Designing an antibody Fv against CheD

The target is the probable chemoreceptor glutamine deamidase CheD from Sulfurimonadaceae: MKIIKGTVDSKIVKLSRPDAIKYIRNKETLGIIGGEFAITYDEDDLPITTLLGSCVAVMLYDAALQVKGMNHFLLPTSCAQGTSCRFGLYAMEAMLNEMYKLGCRKENISAKIAGGANILHDLSDSIGERNVLFARQFCRSEGIRIVAENVLGSNGRVVMLDRDFQTIAKTIANRSMDEKLAQADRALARAVNKTESAPAESGVTLF

The starting Fv, with its heavy chain (HC) and light chain (LC) each numbered sequentially: VH: QVQLQESGPGLVKPSETLSLTCAVSGHSISGGYSWGWIRQPPGRGLEWIGSIDSSGSTNTNPSLKSRATISVDTSKNQFSLKLNSVTAADTAVYYCARANKEALYFKYWGQGTLVTVSS VL: DIQLTQSPSFLSASVGDRVTIICRASQGIDIWFAWYQQKPGKAPKLLIYAAFRLRSGVPSRFSGSGSGTEFTLTISSLQPEDFATYYCQQVRRYPVTFGQGTKVEIK

Computed backbone of the complex, before any changes:
Amino acid sequence: MKIIKGTVDSKIVKLSRPDAIKYIRNKETLGIIGGEFAITYDEDDLPITTLLGSCVAVMLYDAALQVKGMNHFLLPTSCAQGTSCRFGLYAMEAMLNEMYKLGCRKENISAKIAGGANILHDLSDSIGERNVLFARQFCRSEGIRIVAENVLGSNGRVVMLDRDFQTIAKTIANRSMDEKLAQADRALARAVNKTESAPAESGVTLF
Amino acid sequence: QVQLQESGPGLVKPSETLSLTCAVSGHSISGGYSWGWIRQPPGRGLEWIGSIDSSGSTNTNPSLKSRATISVDTSKNQFSLKLNSVTAADTAVYYCARANKEALYFKYWGQGTLVTVSS
Amino acid sequence: DIQLTQSPSFLSASVGDRVTIICRASQGIDIWFAWYQQKPGKAPKLLIYAAFRLRSGVPSRFSGSGSGTEFTLTISSLQPEDFATYYCQQVRRYPVTFGQGTKVEIK
């Protein structure tokens, strides 16, 4: 079993055993949360799962190497202004670069996009819509085919990415879980917005 | 731990139908894989016969397409090969195997069964 | 159909030798390519998929390289258990095809 798990802005961890095994639909799965991504690249590897509110997951698959990846991110509010969003670009590029290190080729990669719900917002501008539009734009500009979407709407969802690019999305019909998900999304949004606006600190680089 | 086991007659007369079944254990046949048949004449190389997925979608080798039929029975967790109008040239070890749906790297194989076509 | 031609068809080598087997495709197949090992009386065993990805449990002395139309299997130091026939396979296009095989004998 081969697993790469990483975070936006932090470390890449290669695991021989997953630290975040979860059981969904009587299956062992590798769960990720906002700001994380995972890549699995062995036969009979674990499905990757995530819980999405207004965040987006981009799922990538190279069928020739049978390598799959999923991230989970949400854009800072400042990204609505620019042509480029540093945080969103990093979330996509970190996952792609790890796939390229495994030998994946862009022309063999296809994408699916999930999430972007408006779970507690009634404002005219939806964070979820911005996340989805960014993901679409990134795939288009990189020449990555989007082969399916399960996006937008007003409910959270659990997404599972399994082998051979099989995906399952299940809508959360529990209002208490939607409220908890909205709180988690707001907490992530605050953290992401704080990081984006923080002044550059220290020239010391240790990597 | 998927395991595959071929079964069927070891001897078939010319012009008759060769019929083989592959029993799958350890995983459900409807789990999103491709299930293939490959044969090997004695002392010769490998020939892909065809494959079927859990939706019933099939691909067969054009050299055999008019004679070869592959089917799946999800209730029995099995898939099958029928090869019509056999000749001595169809004498081979027949393997069933599993691959992922979109890339037919056959990772799991049955032990093989010799089928002899003889009068 | 995409034809695969292996060279050599037969190879004799000593334990410890570096062994190289080449497979050529009649059309470009990118990396949609695999190598199998088959011992007498046994089913084929997948060694390498996607031209260069070693299957879990395969010894590191095995390696694959190539893309497009030419592919190489290398055994860096031949062991007695490596006596077998090796087959290449393409999975780029239907029908799936195999090379004619390379028989490797130890001695």
């Amino acid at each position: 079993m081969k697993i790469i798990k990483g975070t936006v802005d932090s470390k890449i961890v290669k695991l021989s055993r997953p630290d975040a095994i979860k059981y969904i639909r009587n299956k062992e799965t590798l769960g990720i949360i906002g700001g994380e991504f995972a890549i699995t690249y062995d036969e009979d590897d674990l499905p990757i799962t995530t819980l999405l509110g207004s965040c987006v997951a981009v799922m990538l698959y190279d069928a020739a190497l049978q390598v799959k990846g999923m991230n989970h991110f949400l854009l800072p509010t400042s990204c609505a202004q620019g042509t480029s969003c540093r945080f969103g670009l990093y979330a996509m590029e970190a996952m792609l670069n790890e796939m390229y290190k495994l030998g994946c080729r862009k022309e063999n990669i296809s994408a699916k996009i999930a999430g972007g719900a408006n779970i507690l917002h009634d404002l005219s501008d939806s964070i979820g819509e911005r996340n989805v539009l960014f993901a679409r734009q990134f795939c288009r500009s990189e020449g990555i085919r989007i082969v399916a979407e399960n996006v937008l709407g007003s409910n959270g969802r659990v997404v599972m990415l399994d082998r051979d690019f099989q995906t399952i999305a299940k809508t959360i019909a529990n209002r208490s879980m939607d409220e908890k998900l909205a709180q988690a999304d707001r907490a992530l949004a605050r953290a992401v917005n704080k990081t984006e606006s923080a002044p550059a600190e220290s020239g010391v680089t240790l990597f | 731990q998927v395991q595959l086991q071929e079964s069927g007659p070891g001897l078939v007369k010319p012009s008759e139908t060769l019929s083989l079944t592959c029993a799958v254990s350890g995983h459900s046949i409807s789990g999103g894989y491709s299930w293939g048949w490959i044969r090997q004449p004695p002392g010769r190389g490998l020939e892909w016969i065809g494959s079927i997925d859990s939706s019933g979608s099939t691909n067969t080798n054009p050299s055999l397409k008019s004679r070869a039929t592959i089917s799946v029975d999800t209730s029995k967790n099995q898939f099958s090969l029928k090869l019509n109008s056999v000749t001595a040239a169809d004498t081979a070890v027949y393997y069933c195997a599993r691959a992922n749906k979109e890339a037919l790297y056959f990772k799991y194989w049955g032990q093989g069964t010799l089928v002899t076509v003889s009068s | 159909d995409i034809q695969l031609t292996q060279s050599p068809s037969f190879l004799s080598a000593s334990v410890g030798d570096r062994v190289t087997i080449i497979c050529r495709a009649s059309q470009g197949i990118d990396i949609w390519f695999a190598w199998y090992q088959q011992k007498p009386g046994k089913a084929p065993k997948l060694l390498i998929y996607a031209a260069f990805r070693l299957r879990s449990g395969v010894p590191s002395r095995f390696s694959g390289s190539g893309s497009g139309t030419e592919f190489t299997l290398t055994i860096s130091s031949l062991q007695p258990e490596d006596f077998a026939t090796y087959y290449c396979q393409q999975v780029r296009r239907y029908p799936v095809t195999f090379g004619q095989g390379t028989k490797v004998e130890i001695k």

All structures and binding outcomes here are computed predictions, and none has been measured.

1. What does HC N100L do in CDR-H3? It is predicted to bind far worse. The asparagine hydrogen-bonds to target Q66 and lies against Q66 and D164, whereas the leucine variant cannot be placed reliably on the target. Leucine is similar in size but has no polar group, which may be costly between these polar neighbors.

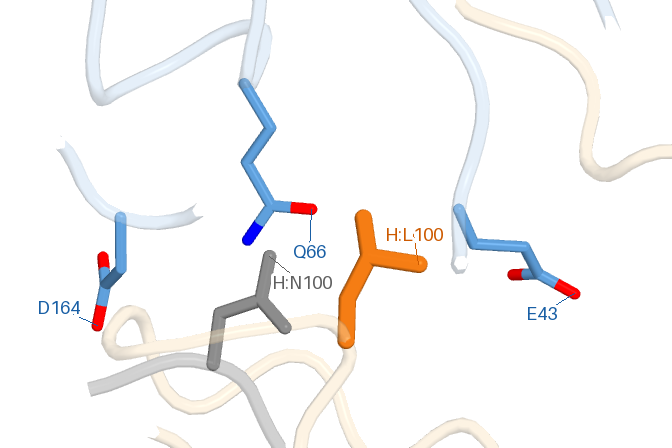
HC N100L near target E43, Q66 and D164, with the old side chain gray, the new one orange and target residues blue. Dashes in these pictures mark polar contacts in a single prediction; the discussion ignores those that don't recur across predictions.

2. How does LC Y49L, in the framework beside CDR-L2, fare? It is predicted to bind better. The tyrosine only grazes target Y41 and L65, while the leucine packs against L65, which LC I31 no longer touches. A smaller aliphatic side chain probably fits this hydrophobic spot more closely. The variant becomes the parent sequence.

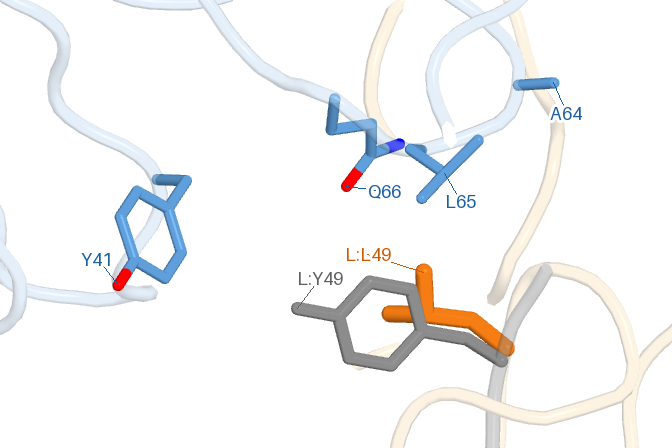
LC Y49L with target Y41, A64, L65 and Q66.

3. What happens with HC G32R + LC D30H, in CDR-H1 and CDR-L1? The pair comes out far behind in the prediction. HC G32 makes a backbone hydrogen bond to target Q166; the arginine instead bonds to the D164 backbone and rests against D164 and Q166. LC D30 forms a salt bridge with target R105, despite sitting near the like-charged E107, and the histidine finds no lasting contact. Losing that bridge is a plausible cause, but neither replacement is tested alone.

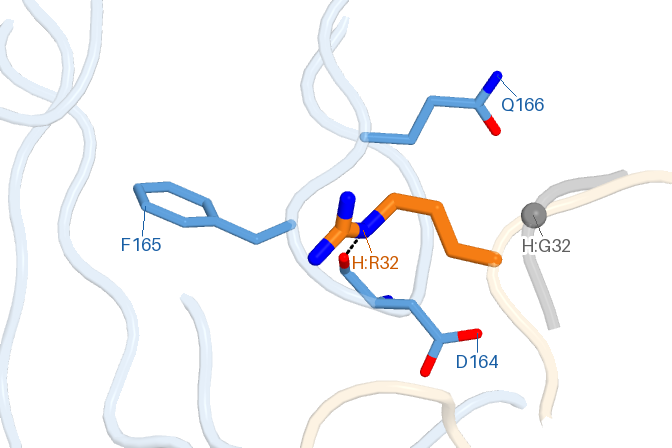
HC G32R with target D164, F165 and Q166.

4. Does HC E102F + LC R53Y, in CDR-H3 and CDR-L2, change binding? It is expected to reduce affinity sharply. In the parent sequence, HC E102 lies against target A63, and LC R53 packs against Y41 and hydrogen-bonds to the L65 backbone. With aromatic rings in place of these flexible, charged side chains, no dependable complex emerges. Either replacement could be responsible.

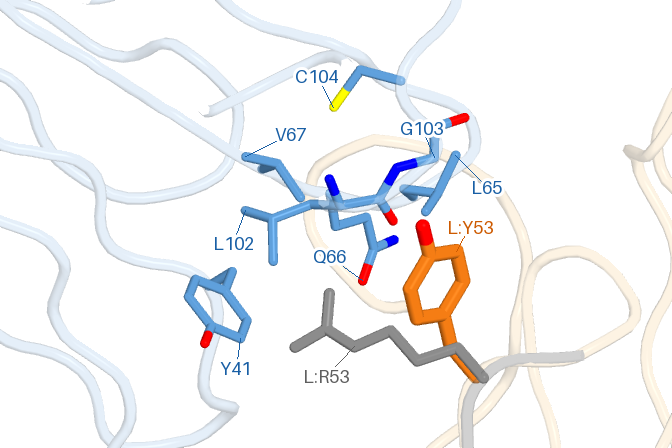
LC R53Y near target Y41, L65 and Q66.

5. What about HC N100E + HC Y108D, both in CDR-H3? The variant is much less likely to bind, by the model. HC N100 sits against target Q66 and D164, and HC Y108 just brushes E43 and D44. The variant has no well-defined binding position. Both replacements bring negative charge toward acidic target residues, so repulsion is a reasonable guess.

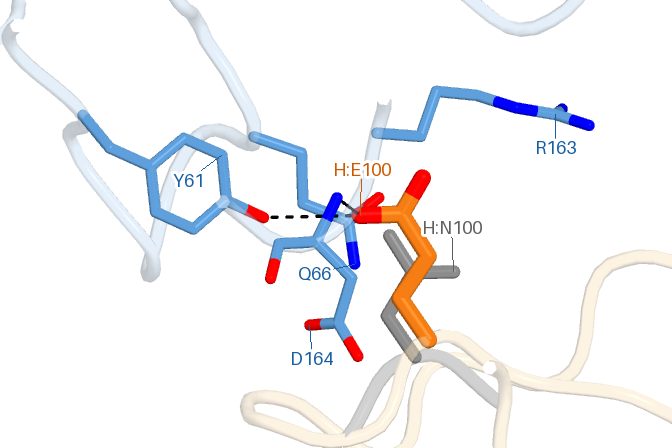
HC N100E with target Y61, Q66, R163 and D164.

6. How does CDR-L2 respond to LC F52I + LC R53Y? The variant is predicted to bind far more weakly, and its placement is uncertain. In the parent sequence, LC F52 covers target L65, while LC R53 touches Y41 and bonds to the L65 backbone. Isoleucine offers less surface than the ring, and tyrosine may not reproduce the arginine's bond. LC R53Y also appears in variant 4, which makes it a suspect without isolating it.

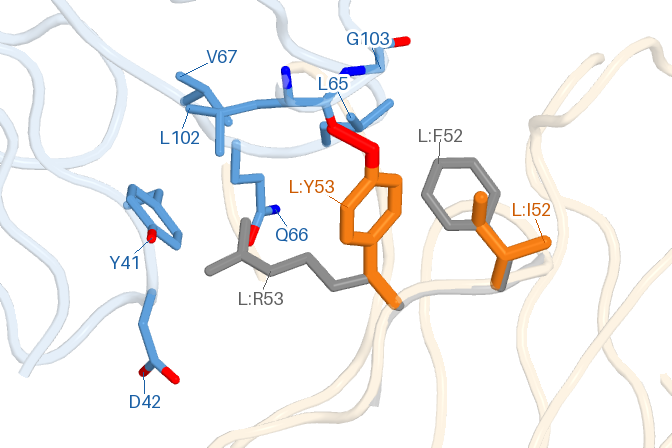
LC F52I + LC R53Y with target Y41, D42, L65 and Q66.

7. What follows from HC N100G + LC W32F? The prediction puts this variant far behind, with no convincing arrangement on the target. Glycine removes the side chain that meets target Q66 and D164. Phenylalanine shrinks the CDR-L1 ring that spans target A63, A64 and N108. Each could leave a gap, and their effects cannot be separated.

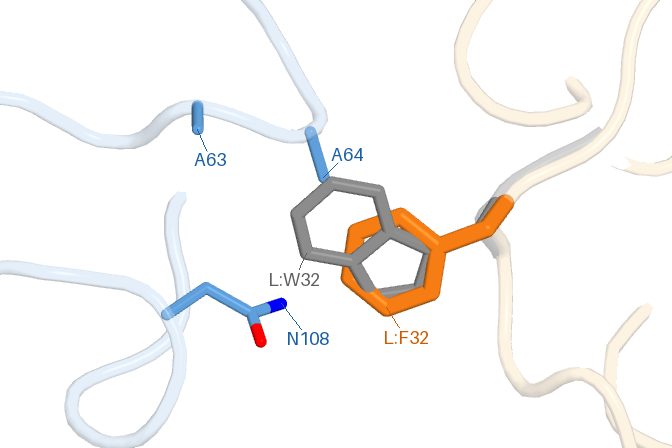
LC W32F near target A63, A64 and N108.

8. What is the effect of LC A50M in CDR-L2? A steep drop in affinity is expected. The alanine's methyl group sits against target L65, and the methionine variant does not dock reliably. Both residues are hydrophobic, so the likely problem is a lack of room for the longer side chain.

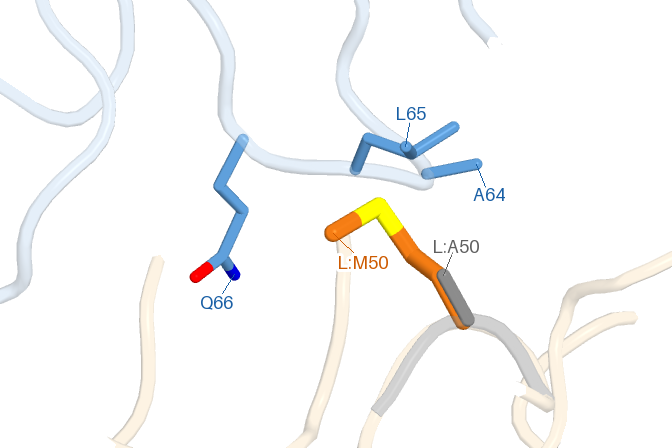
LC A50M near target A64, L65 and Q66.

9. How does HC K101R + LC I31G compare with the parent sequence? It is predicted to bind much worse, and its position on the target is unresolved. HC K101 bonds to target D164 through its backbone, which arginine could in principle also do. LC I31 packs against target A64, and glycine removes that side chain and may loosen CDR-L1. The second replacement is easier to rationalize, but either could matter.

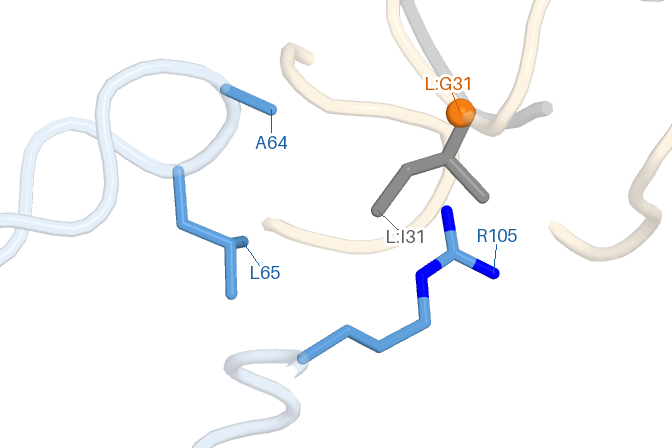
LC I31G with target A64, L65 and R105.

10. What does HC S55R + HC N100R do? It is predicted to bind more tightly. HC position 55, in CDR-H2, makes no persistent contact as either residue. HC R100 gives up the asparagine's packing against target Q66, stays against D164 and adds a hydrogen bond to its backbone. Nearby, HC R98 gains a salt bridge to D164, HC Y33 bonds to the D164 backbone and HC H27 bonds to target Q166. LC D30 is no longer close to target E107, although LC I31 leaves A64 and LC R55 loses its salt bridge to E43. The contacts suggest that positive charge suits the D164 region, but they cannot divide the credit. Both replacements join LC Y49L in the parent sequence.

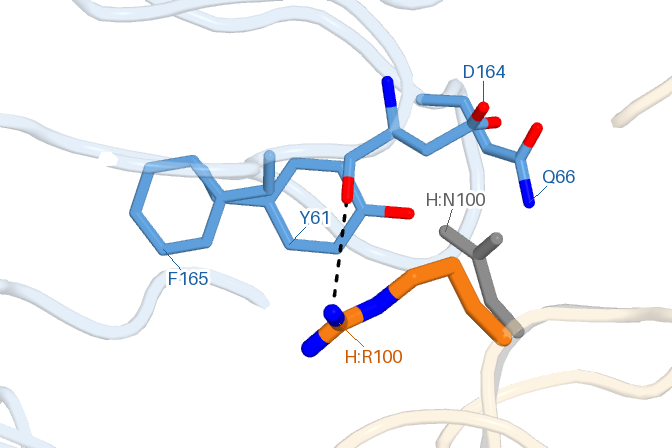
HC N100R with target Y61, Q66, D164 and F165.

11. What comes of LC S56Y in CDR-L2? By the model, binding becomes far less likely. The serine nestles against target E43, bonds to it through both backbone and side chain, and also bonds to D44. Tyrosine keeps none of these contacts, and HC Y108 loses its packing against target D164. This acidic loop seems to suit a small hydroxyl group close to the backbone.

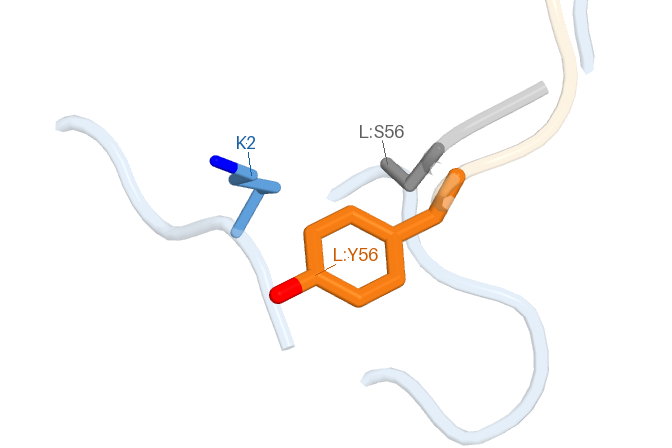
LC S56Y with target K2.

12. How does HC R100Q fare? It is predicted to bind much more weakly. Like arginine, glutamine lies against target D164 and bonds to its backbone. However, the bonds from HC H27 to Q166 and HC Y33 to D164 disappear, as does the packing of HC E102 against A63. The return of the LC I31 contact with A64 and the LC R55 bridge to E43 does not compensate. Since HC R55 is still present, the arginine at position 100 matters in its own right, perhaps through its charge or reach.

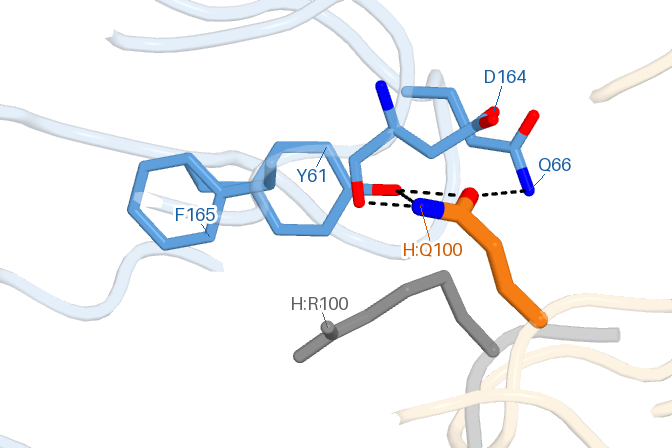
HC R100Q with target Y61, Q66, D164 and F165.

13. What does HC Y105W do in CDR-H3? It is expected to reduce affinity greatly. The tyrosine packs against target A64 and Q66 and hydrogen-bonds to the A64 backbone, while tryptophan only skims A64. The bonds from HC H27 to Q166 and HC Y33 to D164 are lost too, along with the HC K107 salt bridge to D42. The larger ring, lacking a hydroxyl, probably cannot sit in the same place.

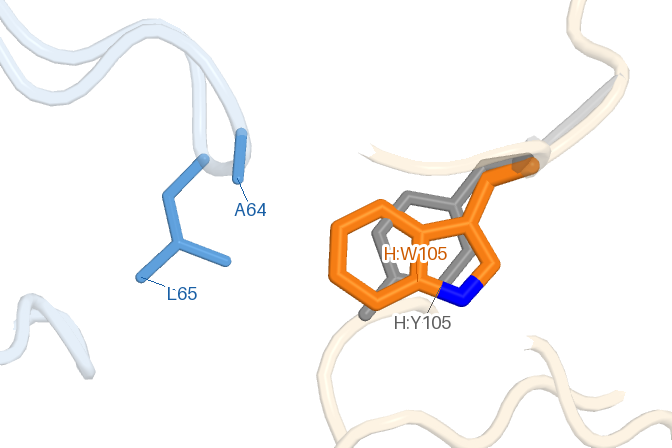
HC Y105W with target A64 and L65.

14. Where does HC K107N, also in CDR-H3, stand? It falls far behind in the prediction. The lysine forms salt bridges with target D42 and D164 and bonds to Q66; the asparagine bonds only to E43. HC R100 picks up contacts with Q66 and the R163 backbone, and LC I31 with A64, but HC H27, Y33 and R98 lose their bonds to Q166 and D164. A short, neutral side chain apparently cannot link the acidic residues as lysine does.

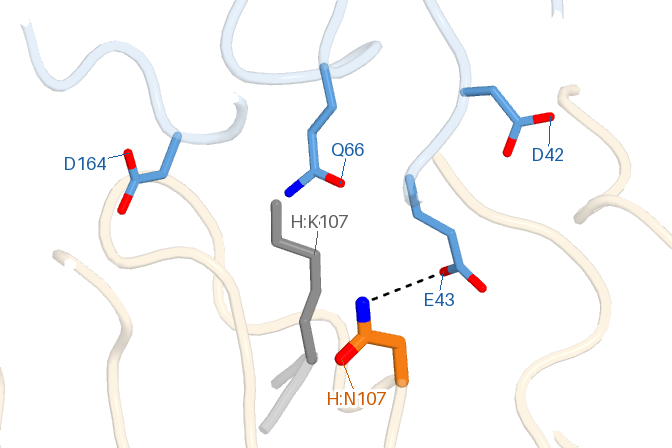
HC K107N with target D42, E43, Q66 and D164.

15. What is the result of HC S54D + HC R100G? The variant is predicted to bind far worse and has no trustworthy placement. HC S54, in CDR-H2, has no stable target contact, so the contacts say little about aspartate there. Glycine removes the arginine that packs against target D164 and bonds to its backbone. That loss could explain the result, in line with variant 12, though it is not isolated here.

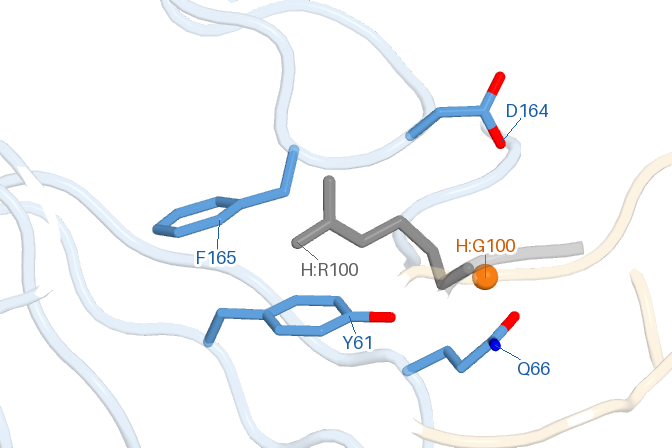
HC R100G near target Y61, Q66, D164 and F165.

The best design overall is variant 10, carrying HC S55R + HC N100R + LC Y49L. It is predicted to bind far better than the starting Fv, with moderate confidence in the modelled interface.

Its sequence is: VH: QVQLQESGPGLVKPSETLSLTCAVSGHSISGGYSWGWIRQPPGRGLEWIGSIDSRGSTNTNPSLKSRATISVDTSKNQFSLKLNSVTAADTAVYYCARARKEALYFKYWGQGTLVTVSS VL: DIQLTQSPSFLSASVGDRVTIICRASQGIDIWFAWYQQKPGKAPKLLILAAFRLRSGVPSRFSGSGSGTEFTLTISSLQPEDFATYYCQQVRRYPVTFGQGTKVEIK

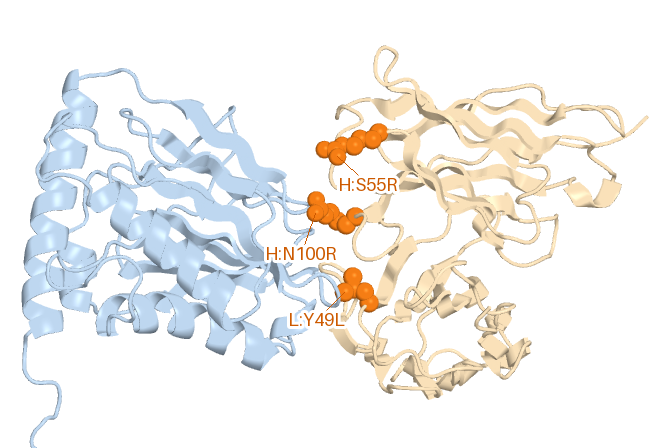
The final complex, with the target pale blue, the binder pale orange and side chains that differ from the start shown as orange spheres.

Around target D42, Q66 and D164, the predictions favor long, positively charged side chains: arginine at HC 100 and lysine at HC 107, supported by HC R98. HC Y33 and Y108 also bond to D164, and HC H27 reaches target Q166. Neutral replacements at HC 100 and 107 fare poorly, as does the variant that adds acids to CDR-H3.

Around target A63, A64 and L65, the predictions favor closely fitted packing: leucine at LC 49, a small alanine at LC 50 and tyrosine at HC 105, whose hydroxyl can reach the target backbone. Extra bulk at LC 50 or HC 105 is best avoided. At target E43 and D44, they favor the small, hydrogen-bonding serine at LC 56 over an aromatic ring. LC W32, F52 and R53, and the LC D30 salt bridge to target R105, also appear worth keeping, though these residues are only ever replaced in pairs.